# Swapping side chains on a minibinder for the leucine-responsive regulatory protein

The target, leucine-responsive regulatory protein from Pseudomonadota: MPIDVPKLDAVDKKLLLALQKDARATMGELAELVSLSPSPCWRRVKQLEESGLIEGYNACLSRQKLGYGVTGFVQLQMDNHTPQASDSFERAVVALSQVLSCHNLSGRYDYLLEVVGVDLESFAEFVRTRIRALPGVREISTSFSLKEVKRSVALPIG

The starting binder, 63 residues long: GRTLKIILQGEKIRLEARTPEGRIMDSVHLVKSDPLSSILSIARQLIEDYEASKVVVEVRPPQ

In silico complex, binder last:
């Protein structure tokens, strides 16, 4: 269900939706979409950027074409939940470039990591030598993505 | 000593390194369609790293 964002008007919402679909849309294309001339349209987009609603623009790369044949999800249970131990673990995991995301969880496991690797054997070695070595790791559970059924690139906007 | 437990259930294969008391230290979730050489290599890595002295294979009914 789309979220209605206070203080955004219909023009802002259309711009955000369009930019989420194609960030390379030209100012002319965006202006036409919202029935503005390019100058006021540009100011609207700039305001959205400056307010932080638009956090940035990034290219999305093909994992397969870069040779990342495996995506895995690693769940960790920690043996120490003090703030000092959590901070130590979190600093160490941020330094691992193969770890694409790390979430502190409210469930049975303390952390969920999304990790990329070349193949199953090298991925498992990365987990064994680098993830297991992170401070405070007590249990590791590794599952591999068999098929990416959906990949959301857009937030719903009301 | 520590145990490597290999659980076969339908198309799923799970490799678990366990303490002597039975607590799971590490688990890897694979599928039957993964290359056999990869499954065996990962199993060997777990045995070596966790110094497992026993390997147990468990076949479970499909869900």
């Amino acid at each position: 269900m789309p979220i209605d964002v206070p203080k955004l008007d219909a023009v802002d919402k259309k711009l955000l939706l369009a930019l989420q679909k194609d960030a390379r849309a030209t100012m002319g294309e965006l202006a036409e979409l919202v029935s503005l001339s390019p100058s006021p349209c540009w100011r609207r987009v700039k305001q959205l950027e400056e307010s932080g609603l638009i956090e940035g623009y990034n290219a999305c790369l093909s994992r397969q074409k870069l040779g990342y044949g495996v995506t895995g999800f690693v769940q960790l249970q920690m043996d120490n939940h003090t703030p000092q131990a959590s901070d130590s673990f979190e600093r160490a995991v941020v330094a691992l470039s193969q770890v694409l995301s790390c979430h502190n969880l409210s469930g049975r496991y303390d952390y969920l990591l999304e990790v990329v690797g070349v193949d199953l054997e090298s991925f498992a070695e990365f987990v064994r030598t680098r993830i297991r070595a992170l401070p405070g790791v007590r249990e590791i559970s590794t599952s591999f993505s068999l098929k990416e059924v959906k990949r959301s690139v857009a937030l719903p906007i009301g | 000593g520590r145990t490597l437990k290999i659980i076969l259930q339908g198309e799923k294969i799970r490799l678990e390194a366990r303490t002597p008391e039975g607590r799971i230290m590490d688990s890897v979730h694979l599928v039957k369609s993964d290359p056999l050489s990869s499954i065996l290599s990962i199993a060997r890595q777990l045995i070596e790293d966790y110094e497992a002295s026993k390997v147990v294979v468990e076949v479970r009914p499909p869900q």

The site has two parts. The binder's third strand pairs with a target strand at Ile140 and Thr142, then runs on toward the target's Phe144 and Leu146. The binder's helix lies against a helical stretch of the target, with nonpolar Leu120 and Ala124 at one end and Arg128 and Arg132 at the other. Every residue numbered above 63 belongs to the target.

All complexes here are computer models, and all outcomes are predicted from them rather than measured.

## S27P and S38A

Does the S27P, S38A variant enhance predicted binding?

Result: No, it greatly reduces predicted binding, and the starting design stays. The binder's Ser27 makes backbone hydrogen bonds with target Ile140 and Thr142, while Ser38 rests on Leu120. The variant cannot be placed reliably. Proline lacks a backbone NH and may break the strand pairing, though neither swap is tested alone.

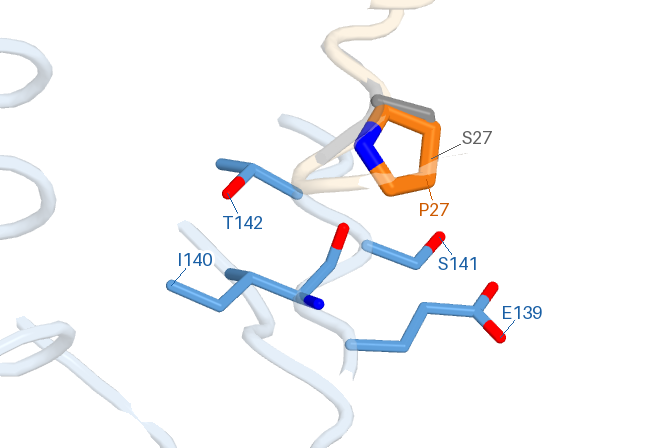
S27P overlaid on the earlier pose near target Ile140, Ser141 and Thr142, with the old side chain gray, the new one orange and target residues blue. Throughout, dashed lines are the polar contacts of just the one model drawn; the text follows the consensus of the predictions, so the two can differ.

## D49F

True or false: the D49F variant is predicted to bind less tightly than the starting design.

Result: False; it is predicted to bind far more tightly and becomes the best design so far. The binder's Asp49 forms a salt bridge with target Arg128, whereas Phe49 lies against both Arg128 and Arg132. An aromatic ring plausibly suits arginine's flat head and hydrocarbon stem. New hydrogen bonds also link Met25's backbone to Arg132, and Gln45 to the backbone of Glu121 and Glu125.

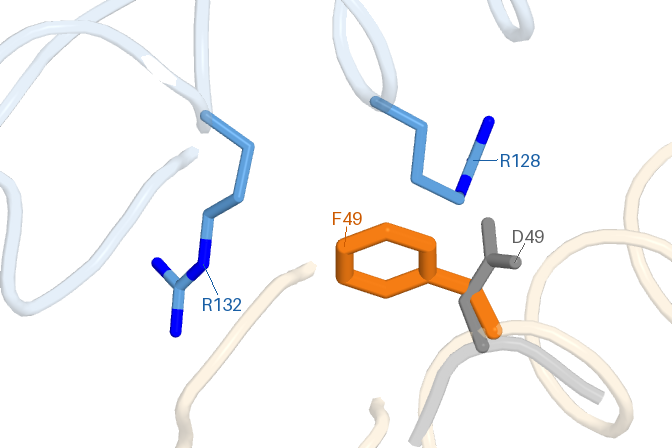
D49F beside target Arg128 and Arg132.

## L30K

If L30K were made, would predicted binding suffer?

Result: Yes, predicted binding would suffer badly. The binder's Leu30 sits against target Phe144, and with lysine no dependable complex emerges. A charge is probably unwelcome beside this nonpolar ring.

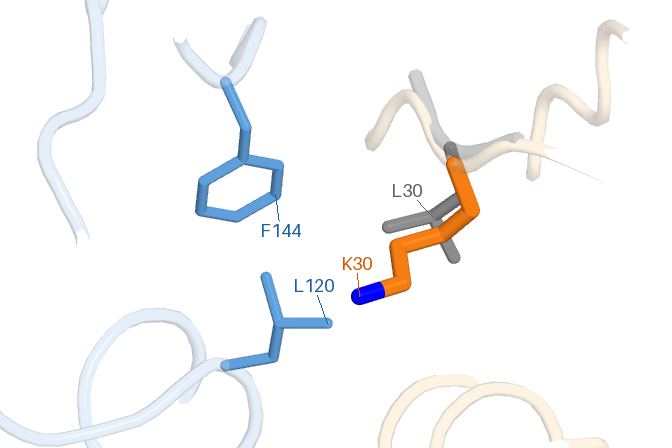
L30K overlaid on the earlier pose, with target Leu120 and Phe144.

## I42L

Does I42L favour predicted binding or disfavour it?

Result: It disfavours it in the model. The binder's Ile42 touches target Leu120 and Ala124. Leucine keeps both and adds Glu121, while Ser38 stops leaning on Glu121. Since the two side chains are similarly hydrophobic, shape probably makes the difference.

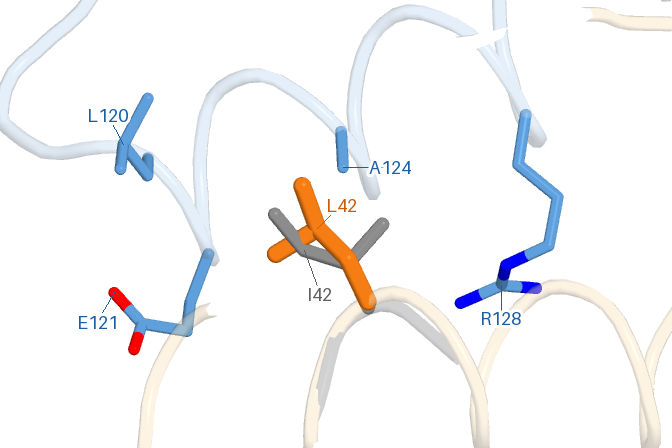
I42L with target Leu120, Glu121 and Ala124.

## F49P and Y50F

F49P with Y50F: keep or toss, binding-wise?

Result: Toss; predicted binding worsens. The binder's Pro49 only grazes Arg128, and Phe50 loses tyrosine's hydrogen bond and contact with Arg132. Leu46 also leaves Arg128. New links from Arg23 to Arg138 and from Asp26 to Arg132 do not compensate. Proline may distort the helix, but the missing hydroxyl could matter too.

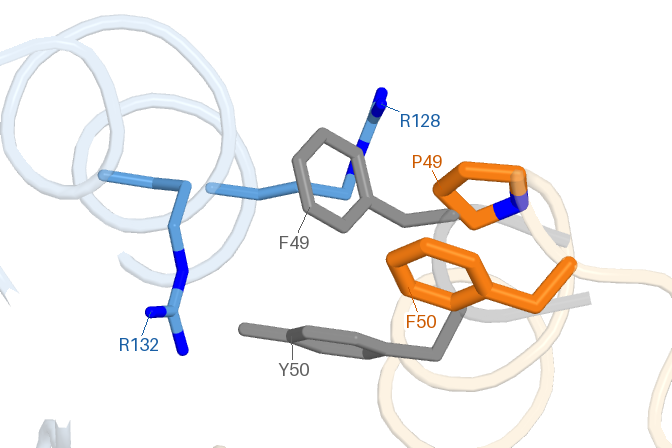
F49P and Y50F beside target Arg128 and Arg132.

## S38R

Does the S38R variant enhance modelled binding?

Result: No, it sharply reduces modelled binding. The binder's Ser38 fits against target Leu120 and Glu121 and hydrogen-bonds to the latter. Arginine leaves the binder's placement uncertain. Its charge might complement Glu121, but it is probably too bulky here.

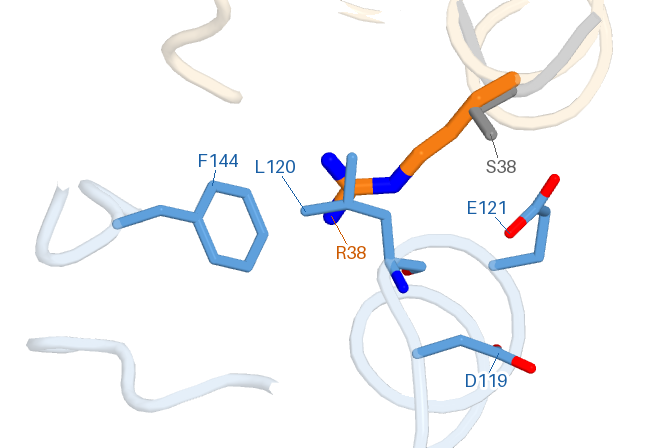
S38R overlaid on the earlier pose, with target Asp119, Leu120 and Glu121.

## R23K and F49Y

True or false: the R23K, F49Y variant is predicted to bind less tightly than the best design so far.

Result: True, and the predicted loss is large. Beforehand, the binder's Arg23 touches target Arg138 and Phe49 covers Arg128 and Arg132. Afterwards there is no trustworthy arrangement to inspect. Both swaps are conservative, and the contacts do not explain the drop.

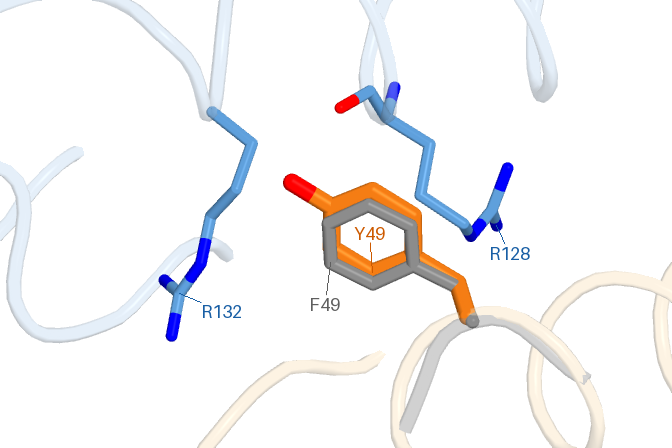
F49Y overlaid on the earlier pose, with target Arg128 and Arg132.

## Y50R

If Y50R were made, would computed binding suffer?

Result: Yes, computed binding would suffer greatly. The binder's Arg50 still touches target Arg132, but replaces tyrosine's hydrogen bond with a like charge, which probably repels. The hydrogen bonds that Met25 and Gln45 gained with D49F disappear, although Asp26 picks up a salt bridge with Arg132.

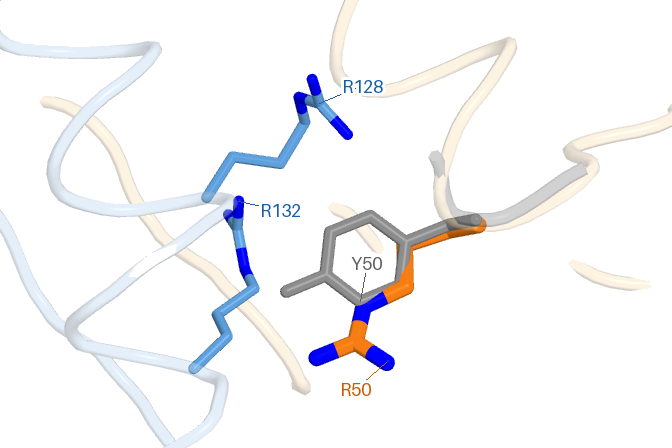
Y50R beside target Arg128 and Arg132.

## M25I and V31F

Do M25I and V31F together favour predicted binding or disfavour it?

Result: They strongly disfavour it in the model. The binder's Ile25 keeps methionine's backbone hydrogen bonds to Arg132 and Ile140, and Phe31 meets Leu146 as valine does. These unchanged contacts leave the loss unexplained.

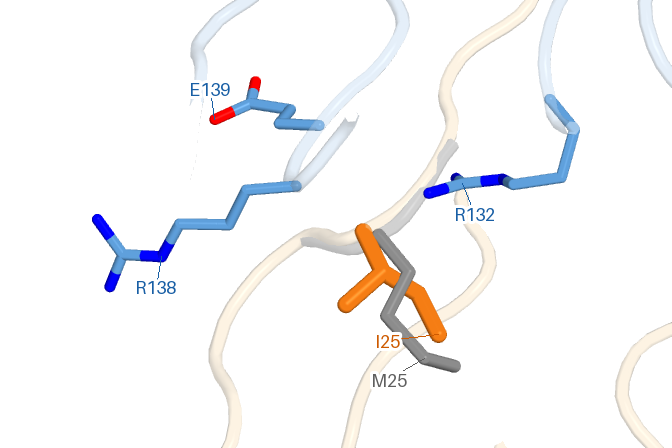
M25I with target Arg132, Arg138 and Glu139.

## D26P

D26P: keep or toss, binding-wise?

Result: Toss; predicted binding is much worse. The binder's Asp26 only brushes target Arg128 and Ile140, yet the proline variant has no convincing placement. Its neighbours on both sides pair with the target's backbone, so proline probably disturbs the strand that holds them.

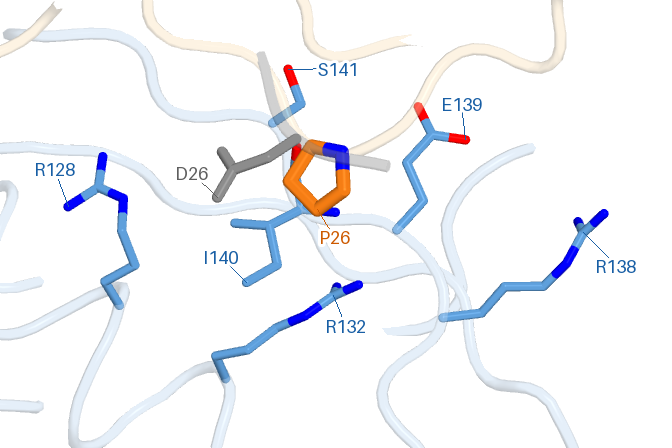
D26P overlaid on the earlier pose, with target Arg128, Arg132 and Ile140.

## M25L and D34F

Does the M25L, D34F variant enhance predicted binding?

Result: Yes, it enhances predicted binding, and both swaps join D49F in the best design so far. The binder's Leu25 keeps the same backbone hydrogen bonds. Where Asp34 touches only Leu120, Phe34 also reaches Phe144 and Leu146, though Ser38 loses its packing against Glu121. Covering this hydrophobic patch is a plausible explanation, but the effects of the two swaps cannot be separated.

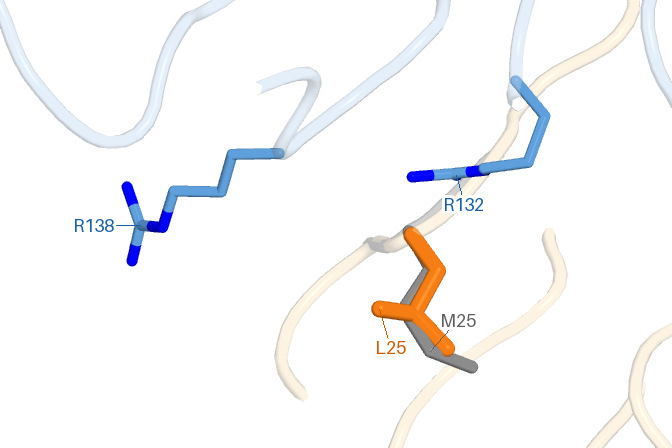
M25L beside target Arg132 and Arg138.

## V28L

True or false: the V28L variant is predicted to bind less tightly than the best design so far.

Result: False; predicted binding is roughly equal, and Val28 stays. This binder valine skims Arg128, Thr142 and Phe144, while leucine settles against the last two. Tyr50 gains contact with Arg128 and His29 loses contact with Ser143, so the changes may cancel.

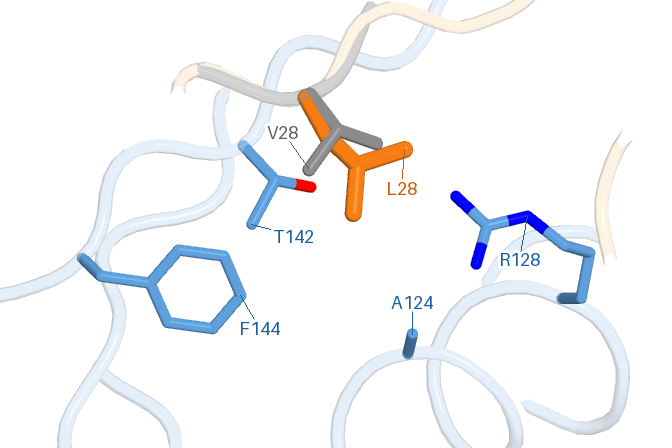
V28L with target Arg128, Thr142 and Phe144.

## T19D and V31L

If T19D and V31L were made, would predicted binding suffer?

Result: No, it is expected to hold steady, and neither swap is carried forward. Binder position 19 has no lasting target contact either way, and Leu31 meets Leu146 as valine does. Arg23 is no longer near the like charge of Arg138, with no evident net benefit.

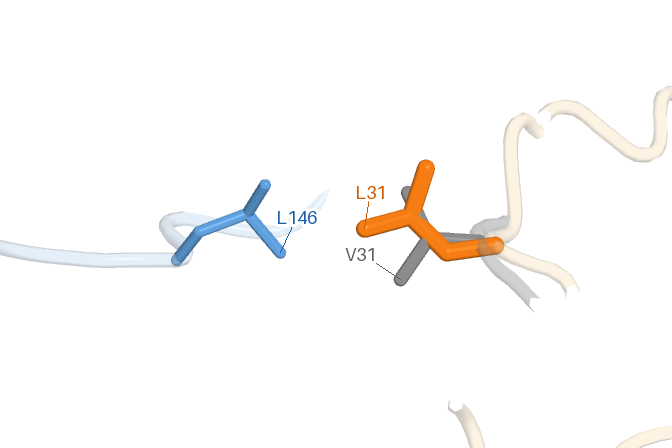
V31L beside target Leu146.

## S27L and F49Q

Do S27L and F49Q together favour modelled binding or disfavour it?

Result: They are predicted to disfavour it. The binder's Leu27 preserves the strand pairing but trades serine's hydrogen bond to Ser141 for simple contact. Gln49 reaches Arg128 without Arg132, and His29 loses Ser143. Either swap could be responsible.

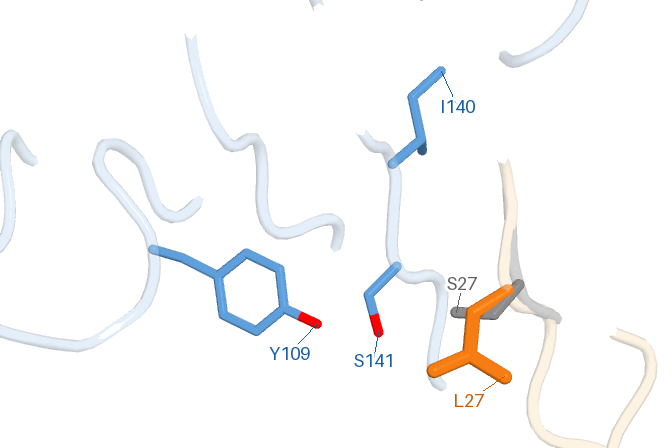
S27L with target Tyr109, Ile140 and Ser141.

## S27V and Y50W

S27V with Y50W: keep or toss, binding-wise?

Result: Toss; computed binding worsens. The binder's Val27 stays paired with the target strand and touches Ser141, and Trp50 still touches Arg132, but both side-chain hydrogen bonds are gone. His29 again loses Ser143. Added bulk seems a poor substitute for one or both hydroxyls.

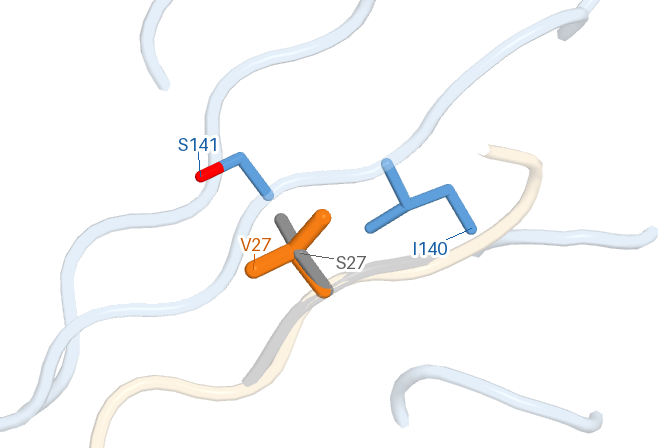
S27V beside target Ile140 and Ser141.

## F34E and A52V

Does the F34E, A52V variant enhance predicted binding?

Result: No, it reduces predicted binding steeply. The binder's Glu34 keeps Leu120 but gives up Phe144 and Leu146, and Ser38 comes away from Leu120. Position 52 has no stable target contact before or after. A charge on the hydrophobic patch is the likelier cause, though an indirect effect of A52V remains possible.

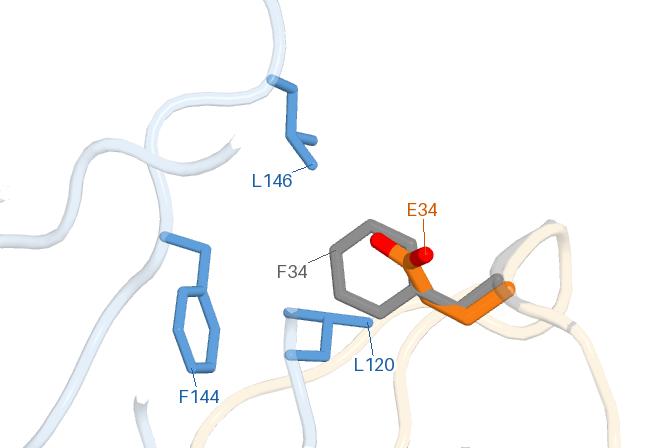
F34E with target Leu120, Phe144 and Leu146.

## R23D and D26Q

True or false: the R23D, D26Q variant is predicted to bind less tightly than the best design so far.

Result: True, its predicted binding is weaker. The binder's Asp23 removes a like charge near Arg138 but finds no steady partner. Asp26 forms a salt bridge with Arg128 in the best design so far, whereas Gln26 rests on Ile140. Gln45 also loses packing against Ala124 and Glu125, as does Tyr50 against Arg132. These losses may outweigh any relief from repulsion.

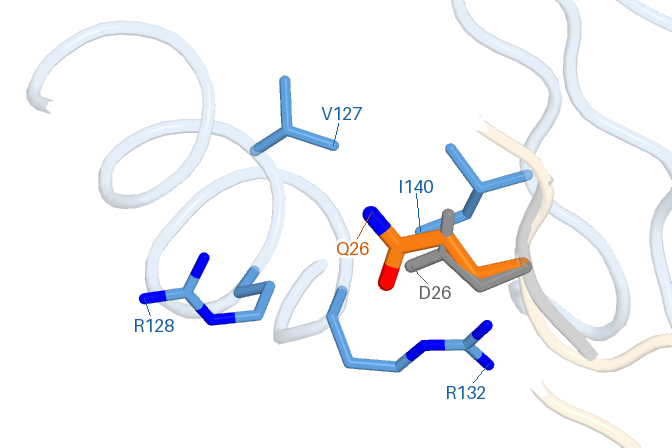
D26Q with target Arg128, Arg132 and Ile140.

## What this target wants

The best design overall carries M25L, D34F and D49F, and is predicted to bind far better than the start, with a confidently modelled interface.

Its sequence: GRTLKIILQGEKIRLEARTPEGRILDSVHLVKSFPLSSILSIARQLIEFYEASKVVVEVRPPQ

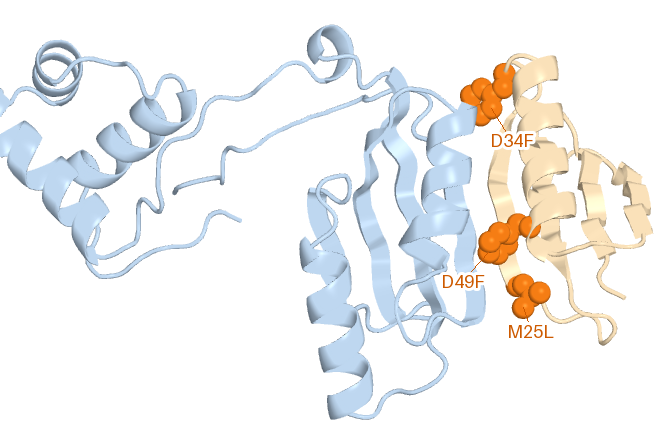
The whole final complex, with the target pale blue, the binder pale orange and the side chains changed by M25L, D34F and D49F as orange spheres.

The predictions favour a proline-free binder strand whose positions 25, 27 and 29 pair with target Ile140 and Thr142. Serine at 27 adds a hydrogen bond to Ser141, although its replacements are only tested alongside other swaps.

At the target's Arg128 and Arg132, they favour phenylalanine at binder position 49, even over a salt-bridging aspartate, supported by Tyr50 and Asp26. Around the target's Leu120, Ala124, Phe144 and Leu146, they favour well-fitted nonpolar side chains: Leu30, valine or leucine at 31, Ile42 and probably Phe34, with a small serine at 38.

The predictions argue against positive charge at binder positions 30, 38 and 50, and probably against an acid at 34. Even conservative swaps deserve checking, as I42L shows.